# Changes to a minibinder against orotate phosphoribosyltransferase

The target is orotate phosphoribosyltransferase from Bacillota.

Target sequence: MEERLQTIQSVKNKKVQIGIIPGHYATNHSHVNYYVDMTSIKTSLKMAKEAAHELGSTYANTNIETIICLEGTEILGGFLADYLSQAGINKGEDINLITPELNAVNQMIFRDNTQKKIWGKQVLLLISSASTGKSIRRAVDCLQYYSGKLTAVGAIFSAIDKFDDIPVHALFTAEDLPHYENYLANDCPMCKNGQKVDALINSFGYSKL

Starting binder: GERERDRMADELFDLVLDYLPQLQVAKRAGDTERFEELYAMLEADARPYQEVHPADIAAYLYFIR

Modelled complex:
Amino acid sequence: MEERLQTIQSVKNKKVQIGIIPGHYATNHSHVNYYVDMTSIKTSLKMAKEAAHELGSTYANTNIETIICLEGTEILGGFLADYLSQAGINKGEDINLITPELNAVNQMIFRDNTQKKIWGKQVLLLISSASTGKSIRRAVDCLQYYSGKLTAVGAIFSAIDKFDDIPVHALFTAEDLPHYENYLANDCPMCKNGQKVDALINSFGYSKL
Amino acid sequence: GERERDRMADELFDLVLDYLPQLQVAKRAGDTERFEELYAMLEADARPYQEVHPADIAAYLYFIR
Repeated sequence: MEERLQTIQSVKNKKVQIGIIPGHYATNHSHVNYYVDMTSIKTSLKMAKEAAHELGSTYANTNIETIICLEGTEILGGFLADYLSQAGINKGEDINLITPELNAVNQMIFRDNTQKKIWGKQVLLLISSASTGKSIRRAVDCLQYYSGKLTAVGAIFSAIDKFDDIPVHALFTAEDLPHYENYLANDCPMCKNGQKVDALINSFGYSKL
Repeated sequence: GERERDRMADELFDLVLDYLPQLQVAKRAGDTERFEELYAMLEADARPYQEVHPADIAAYLYFIR
């Protein structure tokens, strides 16, 4: 598995990189033919800063009061908020960052002390990856319950380019991969061909089968 | 409903994902007794999902061994 690792650089900034591994992988919603390794963007101070600069350039004209950091994007989100506060429509603003608690069914929980930073606020959701948008839908439903207003969705990797009428801006997309495929588990050609699932994956990593 | 099915799919996935590192450690150590114990626990914990997500059970559990 790991012997097939390839490194991909962002076209906009060669310092921003992901790993990809071709194979047969299962997420909780789908089967995919690439594992996307976003670890460096989440854990490297220098790369997270470069990635935030690249991602933040797309929000110069988007009002953002709060960033919700999901799936281990807190470092990236911090640099993103800092970048947005220095230029564009958000210059001089103190952008709040929230890493919400998740309950046992992966729903966001906002305690009384943090609800003030959500209620009536223009919110950017920052996620690690999106494939079908189901995780975004769950997050948006919770956000609406707390009266937050979704204005933007940012990601490290996304197989989709919008959610409802809101663009999903990602550092890397399916078009950055040689031949990205995403299937329902019960309609996966790799399963039908008898190809073993190499690993179970989530936004934090993989565990080989 | 659809929300309940999706919730159960997420639960099953996370359950298997939580067991996998423990199974891998036992396998790497050659601890067959511990591996079989963990696998039996996984099968038992996964049983409630069999009727709703039989394809996921097949895809996950049958490749672990």

All structures described here, and all gains, losses and ties in binding, are computed estimates rather than measurements.

## The middle of helix 1

The first candidate makes the change V16→L in the starting binder, the initial template, which has no reliable pose from which to read contacts. With V16→L, the binder is expected to bind about as tightly. L16 rests against target L200, but this hydrophobic pairing brings no clear benefit and is not kept.

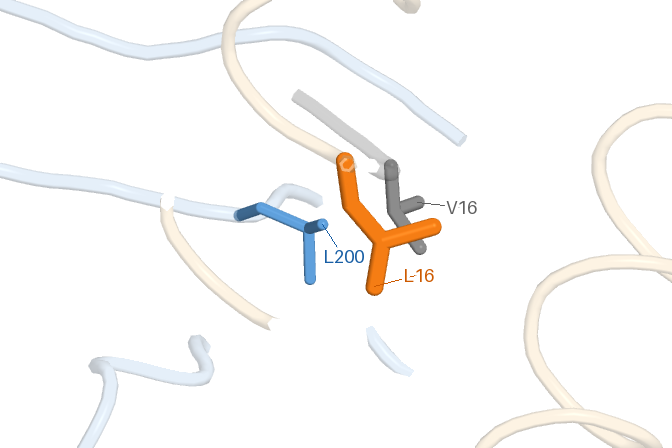
V16→L beside target L200, with the old side chain gray, the new one orange and the target blue. Here and below, any dashes link polar atoms that lie close in one sampled model; some don't hold up in repeat predictions, and the text doesn't count them.

P21→E replaces a proline in helix 1, whose contacts are likewise undefined. Against the template, it likely wins on binding by a wide margin, and this candidate becomes the new template. E21 makes no consistent contact with the target. Proline lacks a backbone NH and disrupts helices, so removing it may let helix 1 adopt a shape that fits.

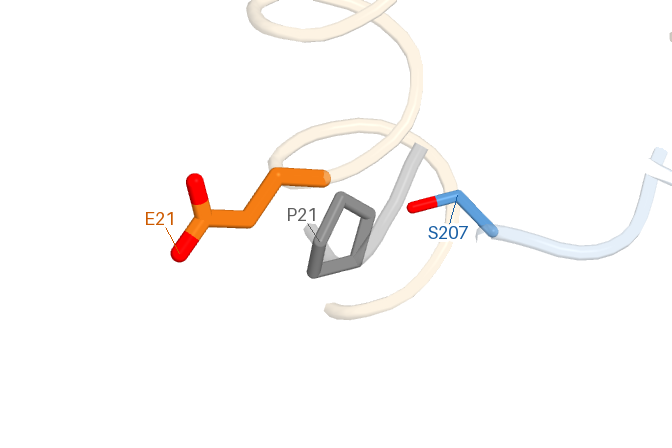
P21→E with target S207.

## Helix 3 and the start of helix 1

Y60→L/F63→Y alters two aromatics in helix 3, where Y60 packs against target L200 and F63 against target K196 and V197. The pair lowers predicted affinity and is dropped. L60 touches target L200 and L209, while Y63 touches only L209. Binder A55 also leaves target A185 and N186, suggesting that helix 3 shifts, though either change could be responsible.

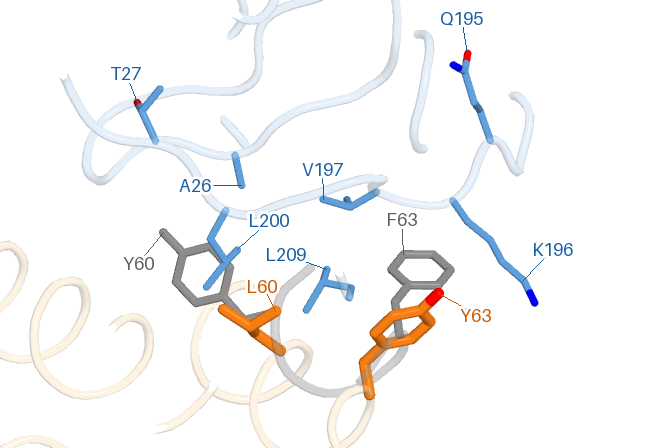
Y60→L/F63→Y with target residues including K196, V197, L200 and L209.

In R3→Y/D10→T, the outgoing R3 forms a salt bridge with target D141, and D10 hydrogen-bonds to target N28 and H29 while pairing with R138. With these changes, the binder is expected to bind less tightly. Y3 only grazes target Q107, and T10 retains just the bond to N28. Losing the charge pairs is a plausible cause, but their effects cannot be separated.

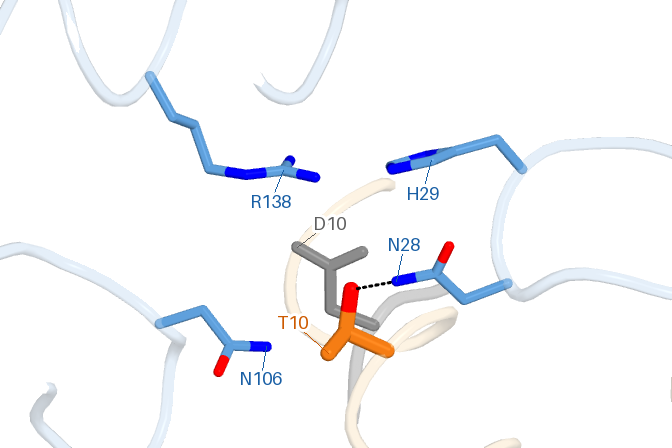
D10→T with target N28, H29, N106 and R138.

## Charges in and around the interface

R47→E reverses a charge in helix 2 at a position with no stable target contact. Against the template, it likely ties on binding and is not adopted. E47 also stays clear of the target, which probably explains why its charge matters little.

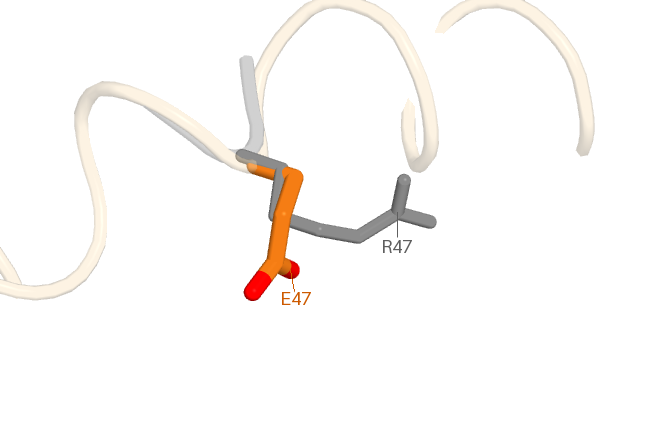
R47→E, with no target residue near enough to draw.

R3→E/Y62→D replaces the binder's partner for target D141 and a helix 3 tyrosine with no lasting contact. The predicted effect is a large rise in affinity, and both changes enter the template. The local contacts do not explain this: E3 lies near the like-charged D141, and D62 only brushes target K196. Elsewhere, binder K27 and F35 now pack against target L209, and K27 hydrogen-bonds to its backbone. The binder may be seating better overall, but neither change can be credited alone.

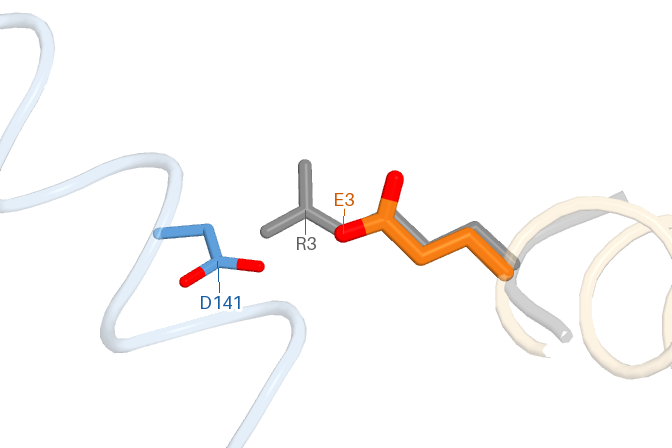
R3→E with target D141.

D18→E lengthens an acidic side chain in helix 1 that has no regular target partner. With it, the binder is expected to bind about as tightly, so D18 stays. E18 finds no partner either, consistent with a position outside the interface.

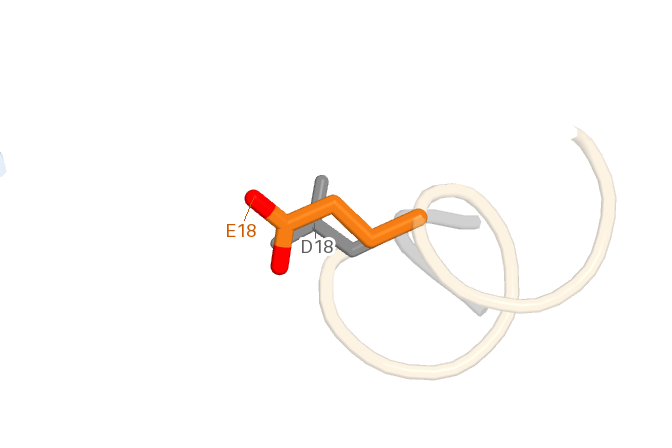
D18→E, with no target residue within drawing range.

D10→G/D62→L removes the binder acid that engages target N28, H29 and R138, along with the one that skims K196. Against the template, the pair likely loses heavily on binding. G10 scarcely reaches N28, L62 has no stable contact, and binder D6 slips off target H29 and K134. Glycine cannot replace the carboxylate's bonds and may loosen the helix, although D62→L could contribute too.

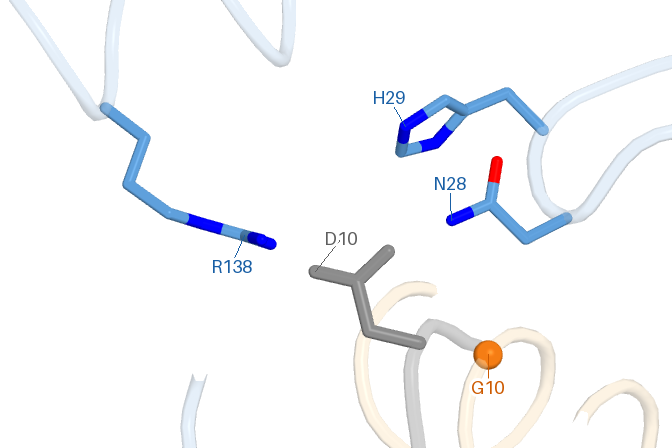
D10→G with target N28, H29 and R138.

D10→E keeps the charge facing target N28, H29 and R138 but extends its reach. It leaves predicted affinity about unchanged and is not carried forward. E10 preserves the R138 salt bridge and the H29 hydrogen bond, and still packs against N28. The tie suggests that this site accepts a carboxylate of either length.

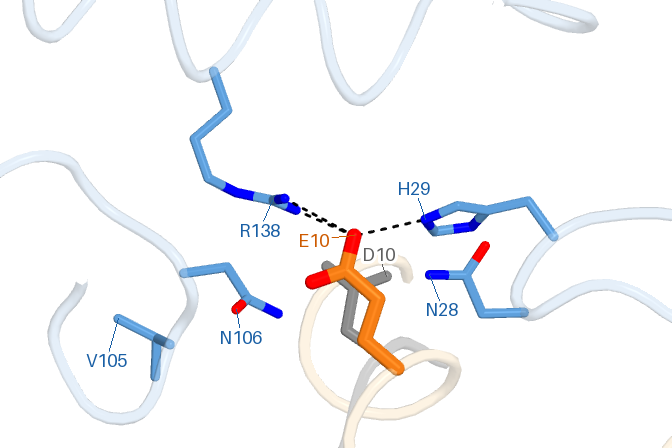
D10→E with target residues including N28, H29 and R138.

## The target's C-terminal end and the N28 loop

F63→T replaces a binder ring that now lies against target V197, A199, L200, K208 and L209. With F63→T, the binder is expected to bind far less tightly. T63 reaches only L209, and binder K27 and F35 lose their hold on that residue. A small, polar side chain probably cannot cover this largely hydrophobic patch.

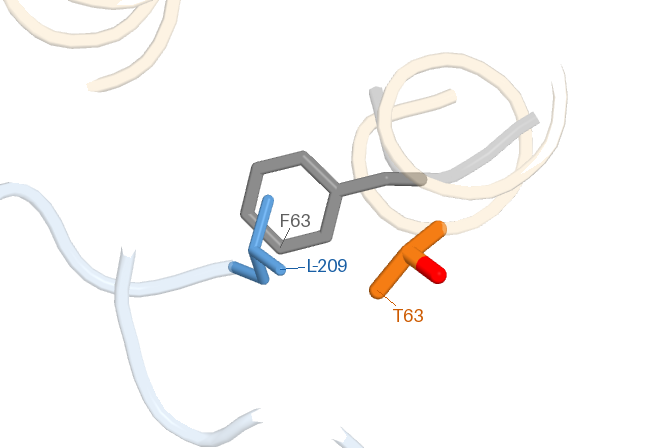
F63→T with target L209, the old binder overlaid on the new pose.

Q24→V removes a helix 1 amide that hydrogen-bonds to the backbone of target K208. Against the template, it likely loses on binding. V24 packs against target L209 but cannot supply that bond, and binder K27 loses its bond to the L209 backbone. The added greasy contact apparently fails to compensate.

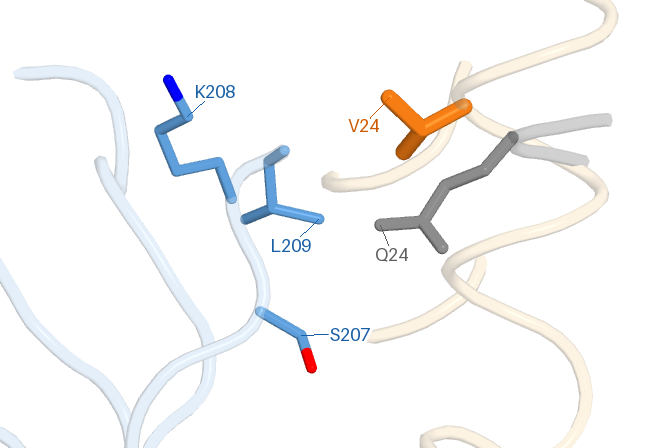
Q24→V with target S207, K208 and L209.

A9→S/F35→W changes an alanine in light contact with target N28 and H29 and a helix 2 phenylalanine that rests on target L209. Together they lower predicted affinity sharply. S9 gains a hydrogen bond to N28, but W35 loses steady contact with the target, and binder D6 and D10 both lose interactions with H29. The larger ring may fit poorly, or the serine may disturb the neighboring polar contacts.

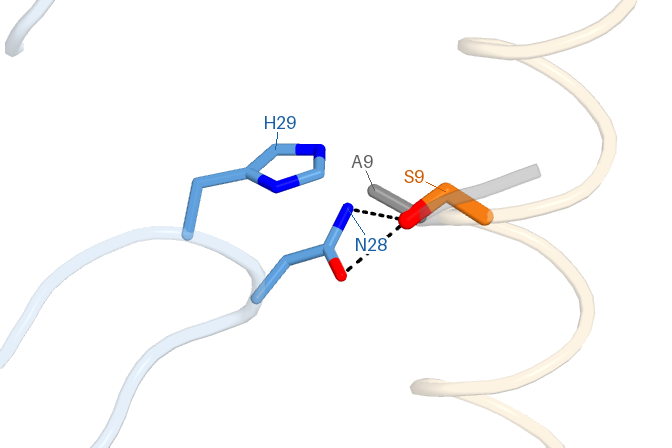
A9→S with target N28 and H29.

F63→I places an aliphatic side chain where the binder's ring spans target V197, A199, L200, K208 and L209. With it, the binder is expected to bind much less tightly. Like threonine, I63 touches only L209, and binder K27 and F35 again detach. Hydrophobicity alone thus seems insufficient. Both replacements are β-branched and lack the ring, so reach, shape or helix preference may matter.

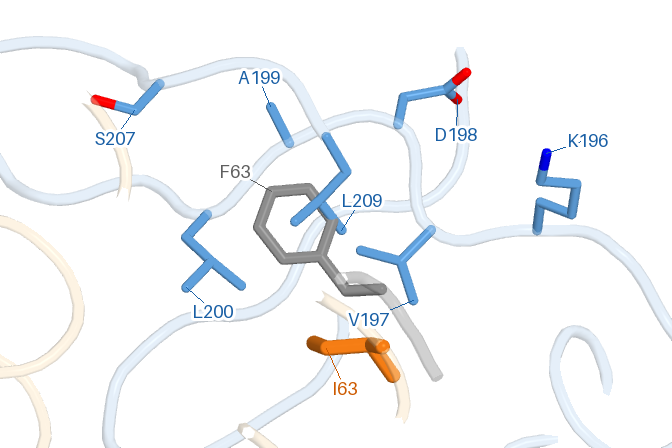
F63→I with target residues including V197, A199, L200 and L209.

## Along helix 1

F13→H/D14→N alters a ring that packs against target T27, N28 and L200 and an acid that hydrogen-bonds to target N106. Against the template, the pair likely loses by a wide margin. No dependable pose emerges, so there are no new contacts to interpret. Histidine may be too polar beside L200, and asparagine may be a weaker partner for N106.

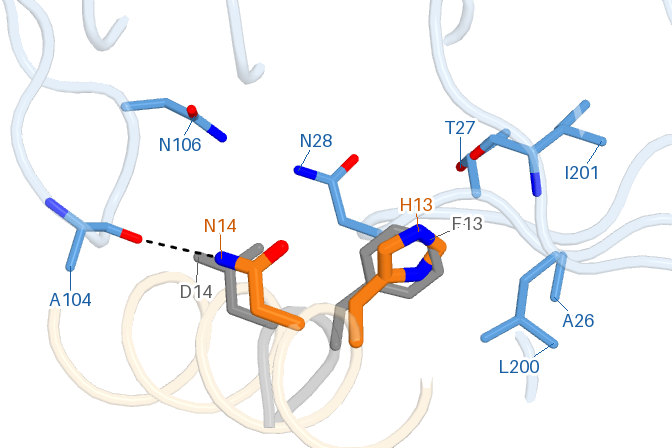
F13→H/D14→N with target residues including T27, N28, N106 and L200.

D6→Y/D10→Q removes two binder acids: D6 touches target H29 and forms a salt bridge with K134, while D10 bonds to target N28, H29 and R138. The predicted result is a large fall in affinity. Y6 lies against H29, K134 and R138, and Q10 against N28, but both salt bridges disappear. Neutral packing appears to be a poor substitute for charge pairing on this basic patch.

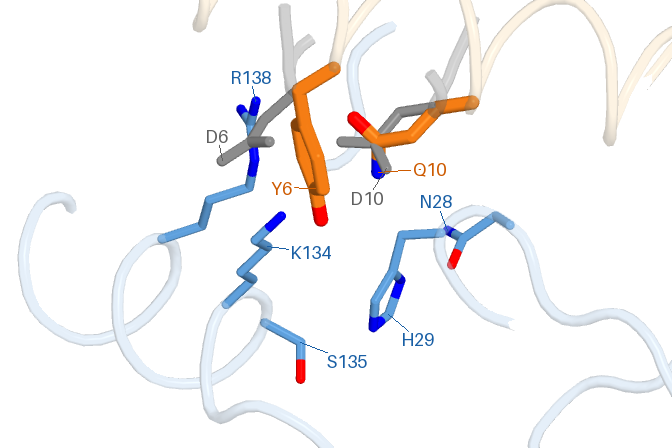
D6→Y/D10→Q with target residues including N28, H29, K134 and R138.

D6→K/L17→K puts lysines in place of the acid paired with target K134 and a leucine packed against target L200. With these changes, the binder is expected to bind far less tightly. Its placement on the target becomes uncertain. K6 would presumably repel K134, and K17 would bring charge to a hydrophobic contact; either could account for the loss.

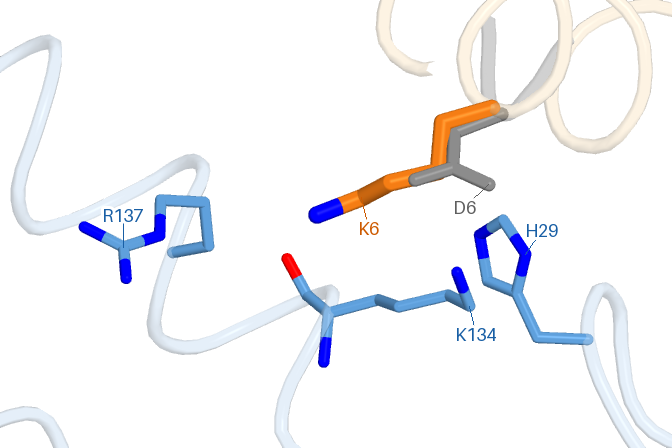
D6→K with target H29, K134 and R137, the candidate overlaid on the template's pose.

Q24→R replaces the binder's hydrogen-bond partner for the target K208 backbone with a longer, charged side chain. Against the template, it likely ties on binding and is not kept. R24 maintains that bond and packs against target L209, although binder L20, K27 and I64 lose contacts nearby. Taken with Q24→V, this suggests that position 24 benefits from a hydrogen-bond donor.

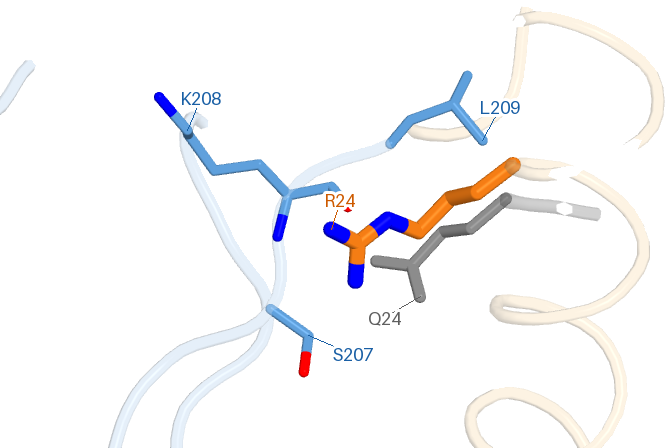
Q24→R with target S207, K208 and L209.

E2→Y changes a residue near the binder's N-terminus that only grazes target K134. It lowers predicted affinity greatly. Y2 packs against target R138, while binder D6 leaves target H29 and binder K27 leaves target L209. The faint original contact does not explain so large a loss; the ring may shift the helix, or the acid may help through longer-range attraction.

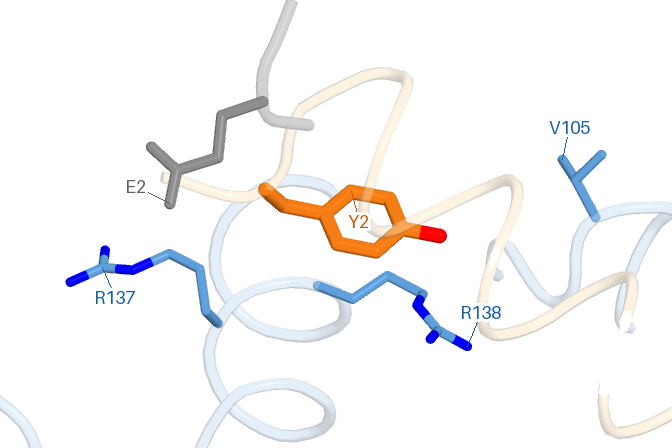
E2→Y with target V105, R137 and R138, the old binder overlaid on the new pose.

## What the predictions favor at this interface

The best design carries R3→E/P21→E/Y62→D. It has a confidently modelled interface and is predicted to bind far more tightly than the starting binder.

Final binder: GEEERDRMADELFDLVLDYLEQLQVAKRAGDTERFEELYAMLEADARPYQEVHPADIAAYLDFIR

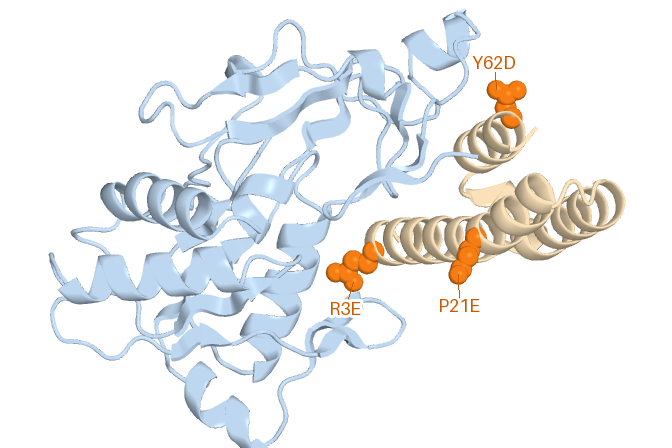
The final complex, with the target pale blue, the binder pale orange and the side chains that differ from the start as orange spheres.

The predictions favor acids facing the target's basic patch: binder D6 against K134, and aspartate or glutamate at position 10 against H29 and R138. Binder D14 adds a hydrogen bond to target N106. Every candidate that removes one of these acids fares worse, though each also carries a second change.

They also favor hydrophobic cover over target L200 and L209, supplied by binder F13, L17, L20, F35, Y60, F63 and I64. The clearest preference is for phenylalanine at 63, where neither threonine nor isoleucine substitutes. Position 24 does best with a donor, glutamine or arginine, for the target K208 backbone, and binder K27 adds a bond to the L209 backbone.

Away from these contacts, the predictions favor glutamate over proline at binder position 21, retention of E2, and E3 and D62 as a pair, while positions 18 and 47 tolerate the changes tried. They argue against proline in the middle of helix 1, polar or charged groups in the hydrophobic contacts, and trading salt bridges or backbone hydrogen bonds for extra packing.